# Nanobody edits against photosystem reaction center subunit H

Target, subunit H (possibly a single domain of it): MPSIYAKGLTGKKVVATDGTEVGKLESVIADMRTGELINILIKPDISFDTSGLDMEGDFIRIPFVAVKAAKDVVTIDMNKLRYDTRDLASIEV

Starting nanobody (VHH): QVQLQESGGGLVQPGGSLRLSCAASGSTLSNYNAGWYRQAPGKQREPVAISYVLGFELYAEPVKGRFTISRDNAQNKVYLQMNSLKPEDTAVYYCWLRNVSTKRNSWGQGTQVTVSS

The site combined hydrophobic target side chains, including L9, V28, L37 and F64, with accessible backbone near the N-terminus and in the M32–G35 loop. The binder engaged it mainly through CDR2, while framework Y37 and P47 met target M32 and CDR3 residue R98 paired with target E36.

All structures and binding effects below were computed, not measured. Each design was built from and compared with the reference, the best design up to that point. Edited positions belong to the binder and their contact partners to the target. Numbering is sequential along each chain, not by an antibody scheme.

## Y52->A, F56->L and E57->T

In CDR2, Y52 hydrogen-bonded to the G35 backbone and lay against L37, F56 touched L9, L37 and F64, and E57 paired backbones with K7. The predicted effect was neutral, and the reference stayed. A52 only grazed L37, L56 moved to G8 and V28, and T57 had no lasting partner. New bonds from binder N33 and Y37 to the target loop backbone may have compensated.

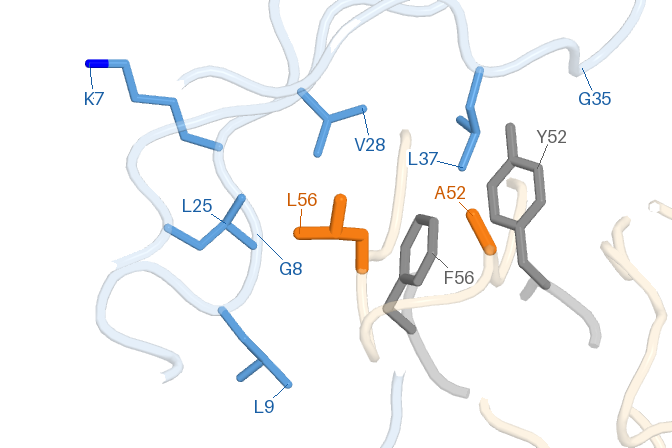
F56->L and Y52->A near target L9, V28, G35 and L37, with old side chains gray, new ones orange and target residues blue. Here and below, any dashes link polar atoms that lie close in one sampled model; only those that persist from model to model count as bonds in the text.

## L54->K, L58->F and Y59->G

L54 had rested against F64 and A70, L58 against I4, A6 and V28, and Y59 against K7. Together these CDR2 edits had a negative predicted effect. The complex could not be modelled reliably, leaving the cause open.

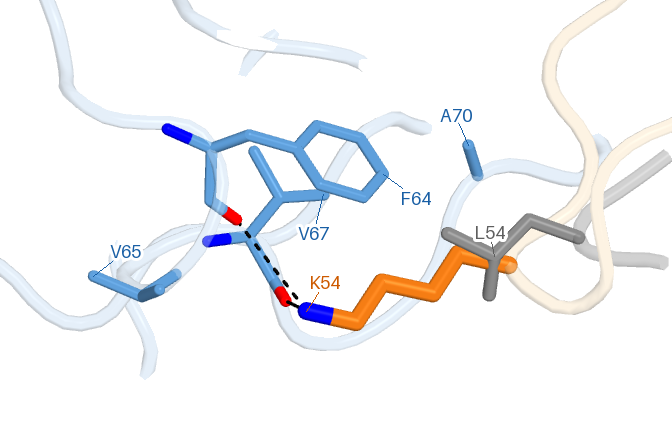
L54->K beside target F64, V65, V67 and A70.

## Y52->F, L58->H and Y59->I

This design removed the hydroxyl of Y52, the partner of G35, put a polar ring in place of L58 by I4 and A6, and replaced Y59 beside K7. Its predicted effect was negative. No dependable binding geometry emerged, although histidine may be poorly suited to those nonpolar neighbors.

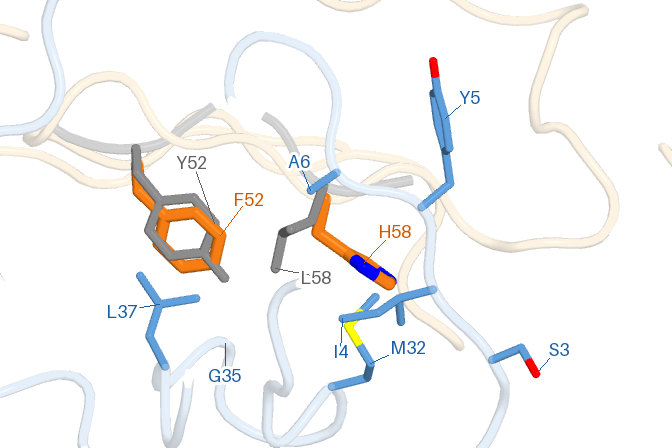
Y52->F and L58->H, overlaid on the reference pose, near target I4, A6, G35 and L37.

## Y52->L, L54->F and F56->L

Y52, L54 and F56 had jointly covered the hydrophobic surface around L37 and F64. Redistributing their bulk was negative in the prediction. The binder's placement became uncertain, suggesting that hydrophobicity alone was insufficient here.

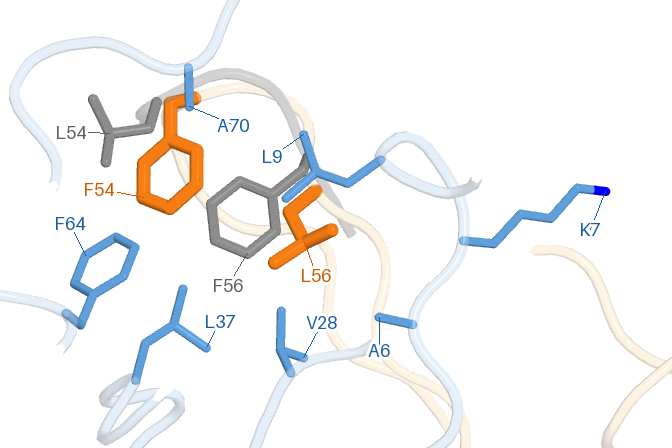
F56->L and L54->F near target L9, V28, L37, F64 and A70.

## I50->L, L54->K and Y59->G

I50, in CDR2, had only brushed G35, while L54 touched F64 and A70 and Y59 touched K7. The predicted effect was strongly positive, and this design became the reference.

L50 lightly touched M32. K54 lay along F64 and V67, hydrogen-bonded to their backbones and paired its own backbone with A70. Lysine plausibly fitted because its hydrocarbon stem can cover nonpolar groups while its amine reaches carbonyls at a helix end. G59 formed a backbone bond with Y5, and binder Y37, E46 and P47 gained contacts with target G35, P2 and M1, respectively. Since K54 and G59 had fared poorly alongside F58, their context evidently mattered.

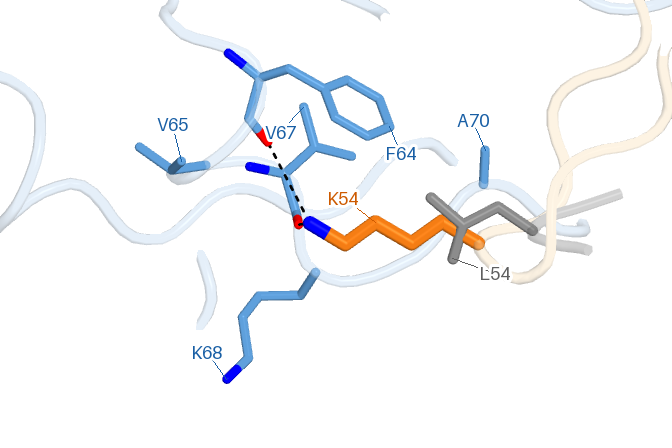
L54->K beside target F64, V65, V67, K68 and A70.

## F56->W, L58->I and N105->L

F56 now sat among L9, V28, L37, I40, F64, V67 and A70. L58 touched I4 and A6, and N105 in CDR3 bonded to the T34 backbone. A negative effect was predicted. W56 additionally reached L25, but I58 turned to L37 and L105 touched T34 without the bond. Binder K54 lost its F64 bond, and binder E46 and P47 left the target N-terminus, so the larger ring may have disturbed the fit.

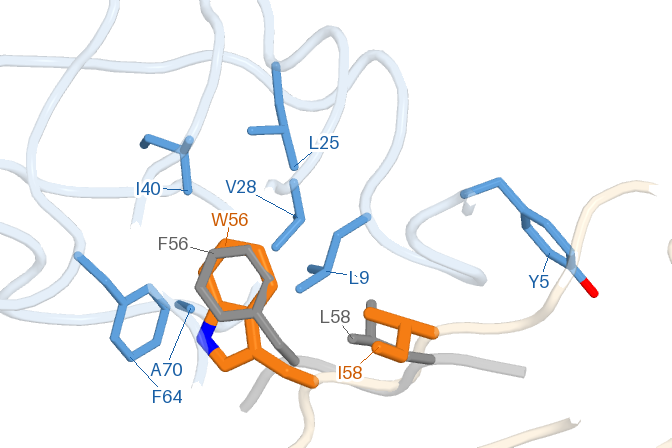
F56->W and L58->I near target L9, L25, V28, I40 and F64.

## L50->F

L50 had made only slight contact with M32. This single edit had a strongly negative predicted effect. F50 pressed against M32 and G35 and the pose shifted: binder Y37 traded its G35 bond for one to R33, and the contacts with target M1 and P2 disappeared. The ring probably needed more room than the loop allowed.

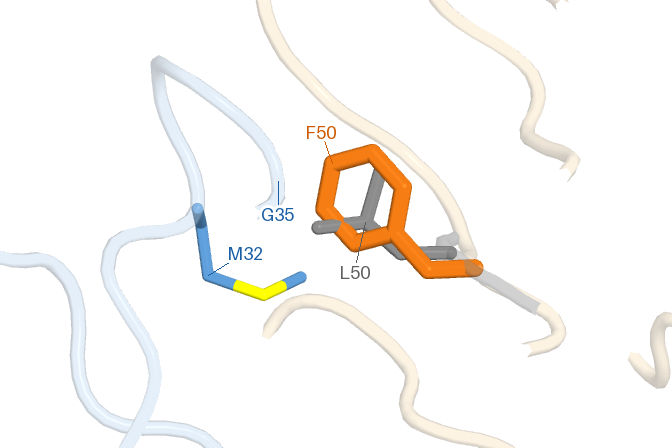
L50->F next to target M32 and G35.

## Y52->F, F56->I and W96->D

Y52 had bonded to G35, F56 had filled the hydrophobic pocket, and W96 in CDR3 had leaned on G35. The combination was strongly negative by prediction and yielded no trustworthy complex. Losing a hydroxyl, shrinking the pocket residue and adding an acid near target E36 could each have contributed.

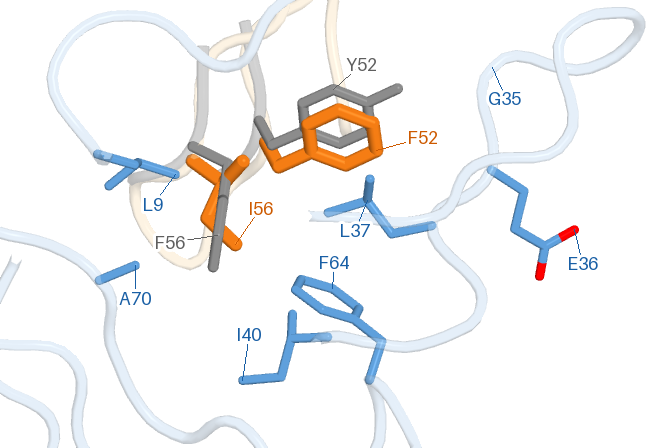
F56->I and Y52->F near target L9, G35, L37, I40 and F64.

## G59->Y

G59 had paired backbones with Y5. Restoring the original tyrosine gave a strongly negative predicted effect. Y59 kept that bond and touched K7, but binder E57 no longer lay against K7, and binder E46 and P47 lost P2 and M1. Glycine thus mattered in itself, probably by letting the target's N-terminal segment settle closely.

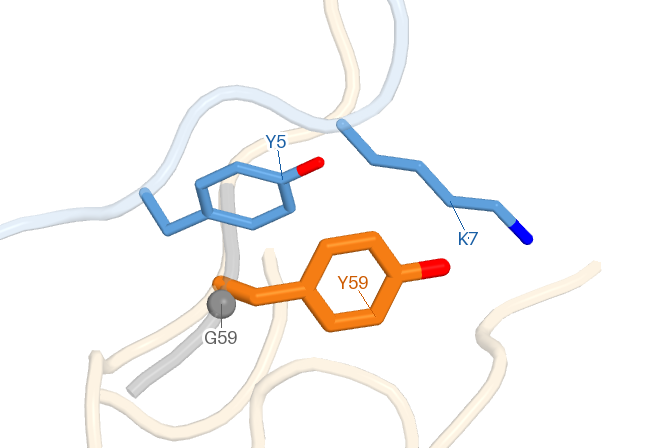
G59->Y beside target Y5 and K7.

## G59->I

A branched aliphatic residue replaced the glycine bonded to Y5. The effect was predicted to be negative. I59 held no persistent contact, the M1 and P2 contacts again vanished, and binder K54 no longer rested on V67. This too was consistent with limited room at position 59.

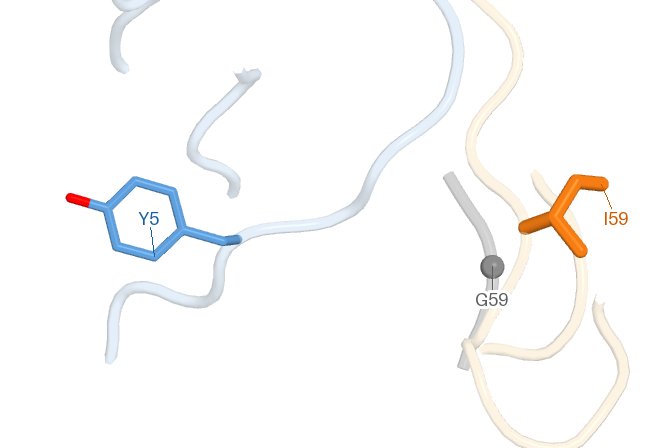
G59->I beside target Y5.

## G59->N, R98->K and N105->D

G59 had bonded to Y5, R98 had formed a salt bridge with E36, and N105 had bonded to T34. For this design the predicted effect was strongly negative. N59 retained the Y5 bond, but K98 merely grazed T34 and D105 disengaged. Binder Y37 lost its M32 bond, and the M1 and P2 contacts were lost, as with other side chains at 59. The CDR3 edits may have added to the cost.

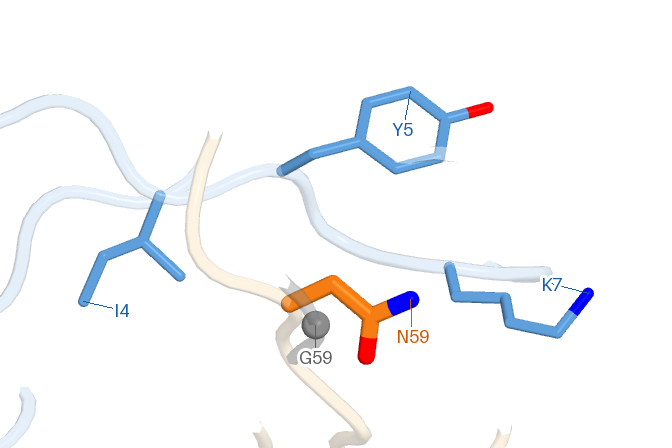
G59->N near target I4, Y5 and K7.

## Y52->M, K54->F and E57->I

Y52 had bonded to G35 and K54 to F64, V67 and A70, while E57 held K7 through both its backbone and a salt bridge. Making all three nonpolar had a large negative predicted effect. M52 touched G35 and L37, F54 spread over F64 and V67–A70, and I57 kept the backbone bond to K7. The added nonpolar contact apparently could not replace the lost hydrogen bonds and salt bridge.

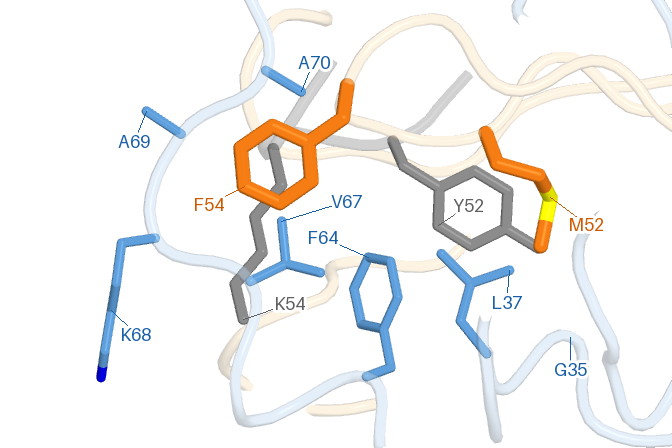
K54->F and Y52->M near target G35, L37, F64, V67 and A70.

## W96->L, R98->D and N105->D

These CDR3 positions had contacted G35, E36 and T34, respectively. The prediction was negative. L96 and D105 only skimmed T34, and D98 found no stable partner. Repulsion between the new acids and target E36 was a possible cause, as was loss of the tryptophan surface.

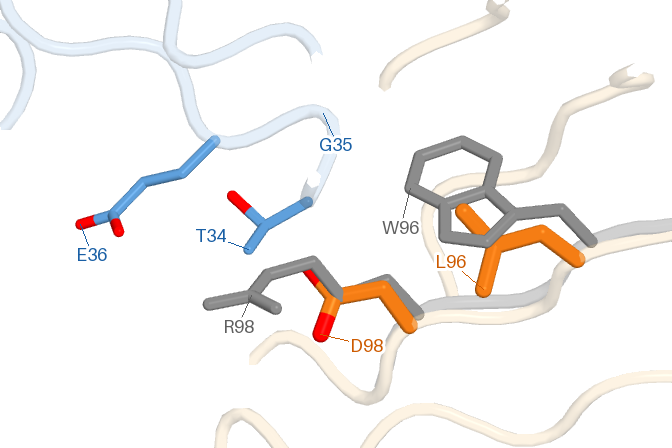
R98->D and W96->L near target T34, G35 and E36.

## K54->L, E57->T and G59->Y

K54 had bonded to F64, V67 and A70, E57 had held K7, and G59 had paired with Y5. The predicted effect was large and negative. L54 touched only F64, T57 kept the backbone bond without the salt bridge, and Y59 lay against Y5 and K7 as the M1 and P2 contacts fell away. Because G59->Y alone was already costly, the share of the other edits remained unclear.

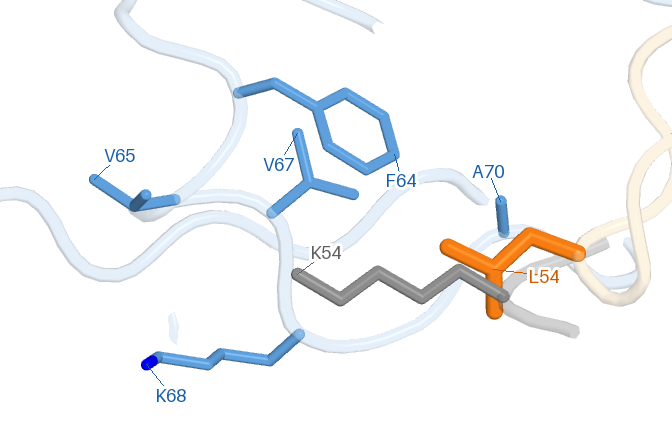
K54->L beside target F64, V67 and A70.

## R98->L

R98 had both lain against E36 and formed a salt bridge with it. Leucine had a positive predicted effect, and this design became the reference. L98 kept the contact with E36 without the charge pair. The contacts did not explain the gain, although a salt bridge can contribute little once desolvation and side-chain ordering are paid for.

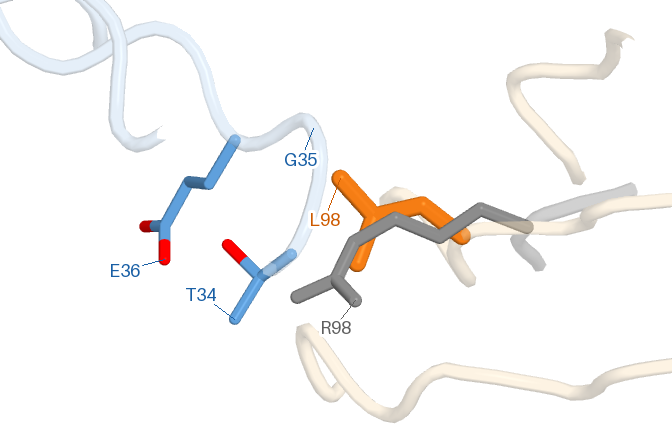
R98->L near target T34, G35 and E36.

## L50->Y, K54->R and W96->Y

L50 had lightly touched M32 and G35, K54 had bonded to F64, V67 and A70, and W96 now bonded to the T34 backbone while covering T34 and G35. The outcome was a strongly negative predicted effect, with no well-defined complex. Tyrosine at 50 may have crowded the loop as phenylalanine seemed to, so R54 and Y96 could not be judged separately.

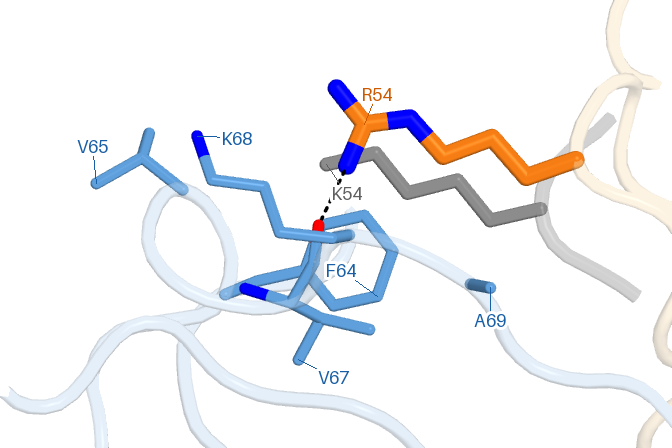
K54->R beside target F64, V65, V67, K68 and A69.

## Y52->V, G55->S and G59->D

Y52 had contacted G35 and L37, G55 in CDR2 had brushed A70, and G59 had paired with Y5. These edits were predicted to have a strongly negative effect, and the binding mode was unresolved. Adding a side chain at 59 was a likely contributor, given the earlier single edits there.

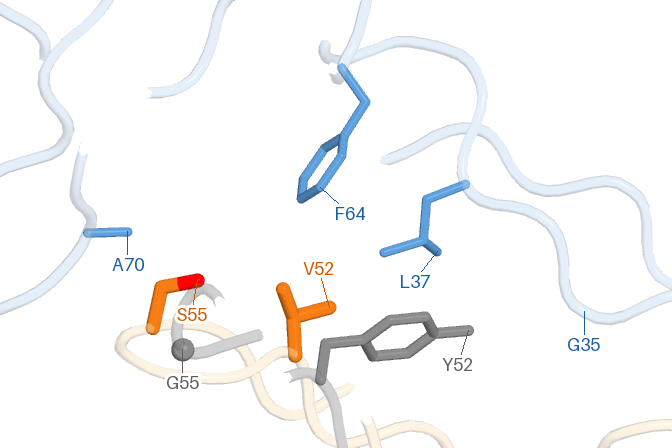
Y52->V and G55->S near target G35, L37, F64 and A70.

## Final design and target preferences

The best design carried I50->L, L54->K, Y59->G and R98->L. It had a confidently modelled interface and was predicted to be far better than the start.

Final sequence: QVQLQESGGGLVQPGGSLRLSCAASGSTLSNYNAGWYRQAPGKQREPVALSYVKGFELGAEPVKGRFTISRDNAQNKVYLQMNSLKPEDTAVYYCWLLNVSTKRNSWGQGTQVTVSS

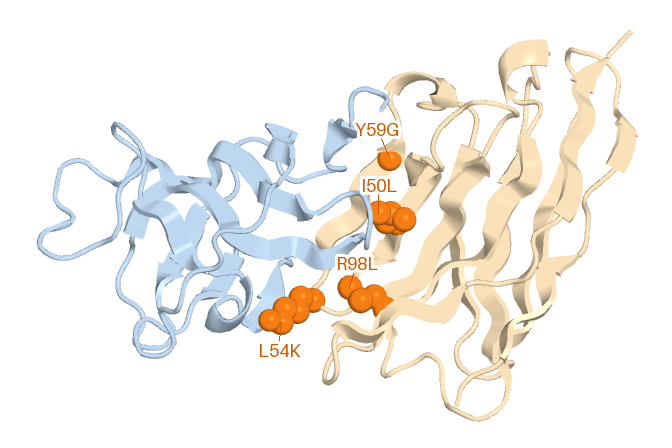
The final complex, with the target pale blue, the binder pale orange and side chains differing from the start as orange spheres.

The predictions favored a hydrophobic core surrounded by hydrogen bonds to the target backbone. Binder F56 filled the pocket around target L9, V28, L37 and F64, while K54 reached the backbone of F64, V67 and A70. Binder E57, L58 and G59 ran along target I4–K7, supplying an acid, an aliphatic side chain and room for close approach. Binder Y37, Y52 and W96 bonded to the target M32–G35 loop, and leucine was preferred to arginine at binder position 98, beside target E36.

Single edits argued most clearly against an aromatic ring at binder position 50 and a bulky side chain at 59. Combined edits gave weaker evidence against acids in CDR3, a nonpolar residue at 54 and replacement of L58. Throughout, the predictions tended to favor keeping the binder framework close to the target N-terminus over adding local contact with larger side chains.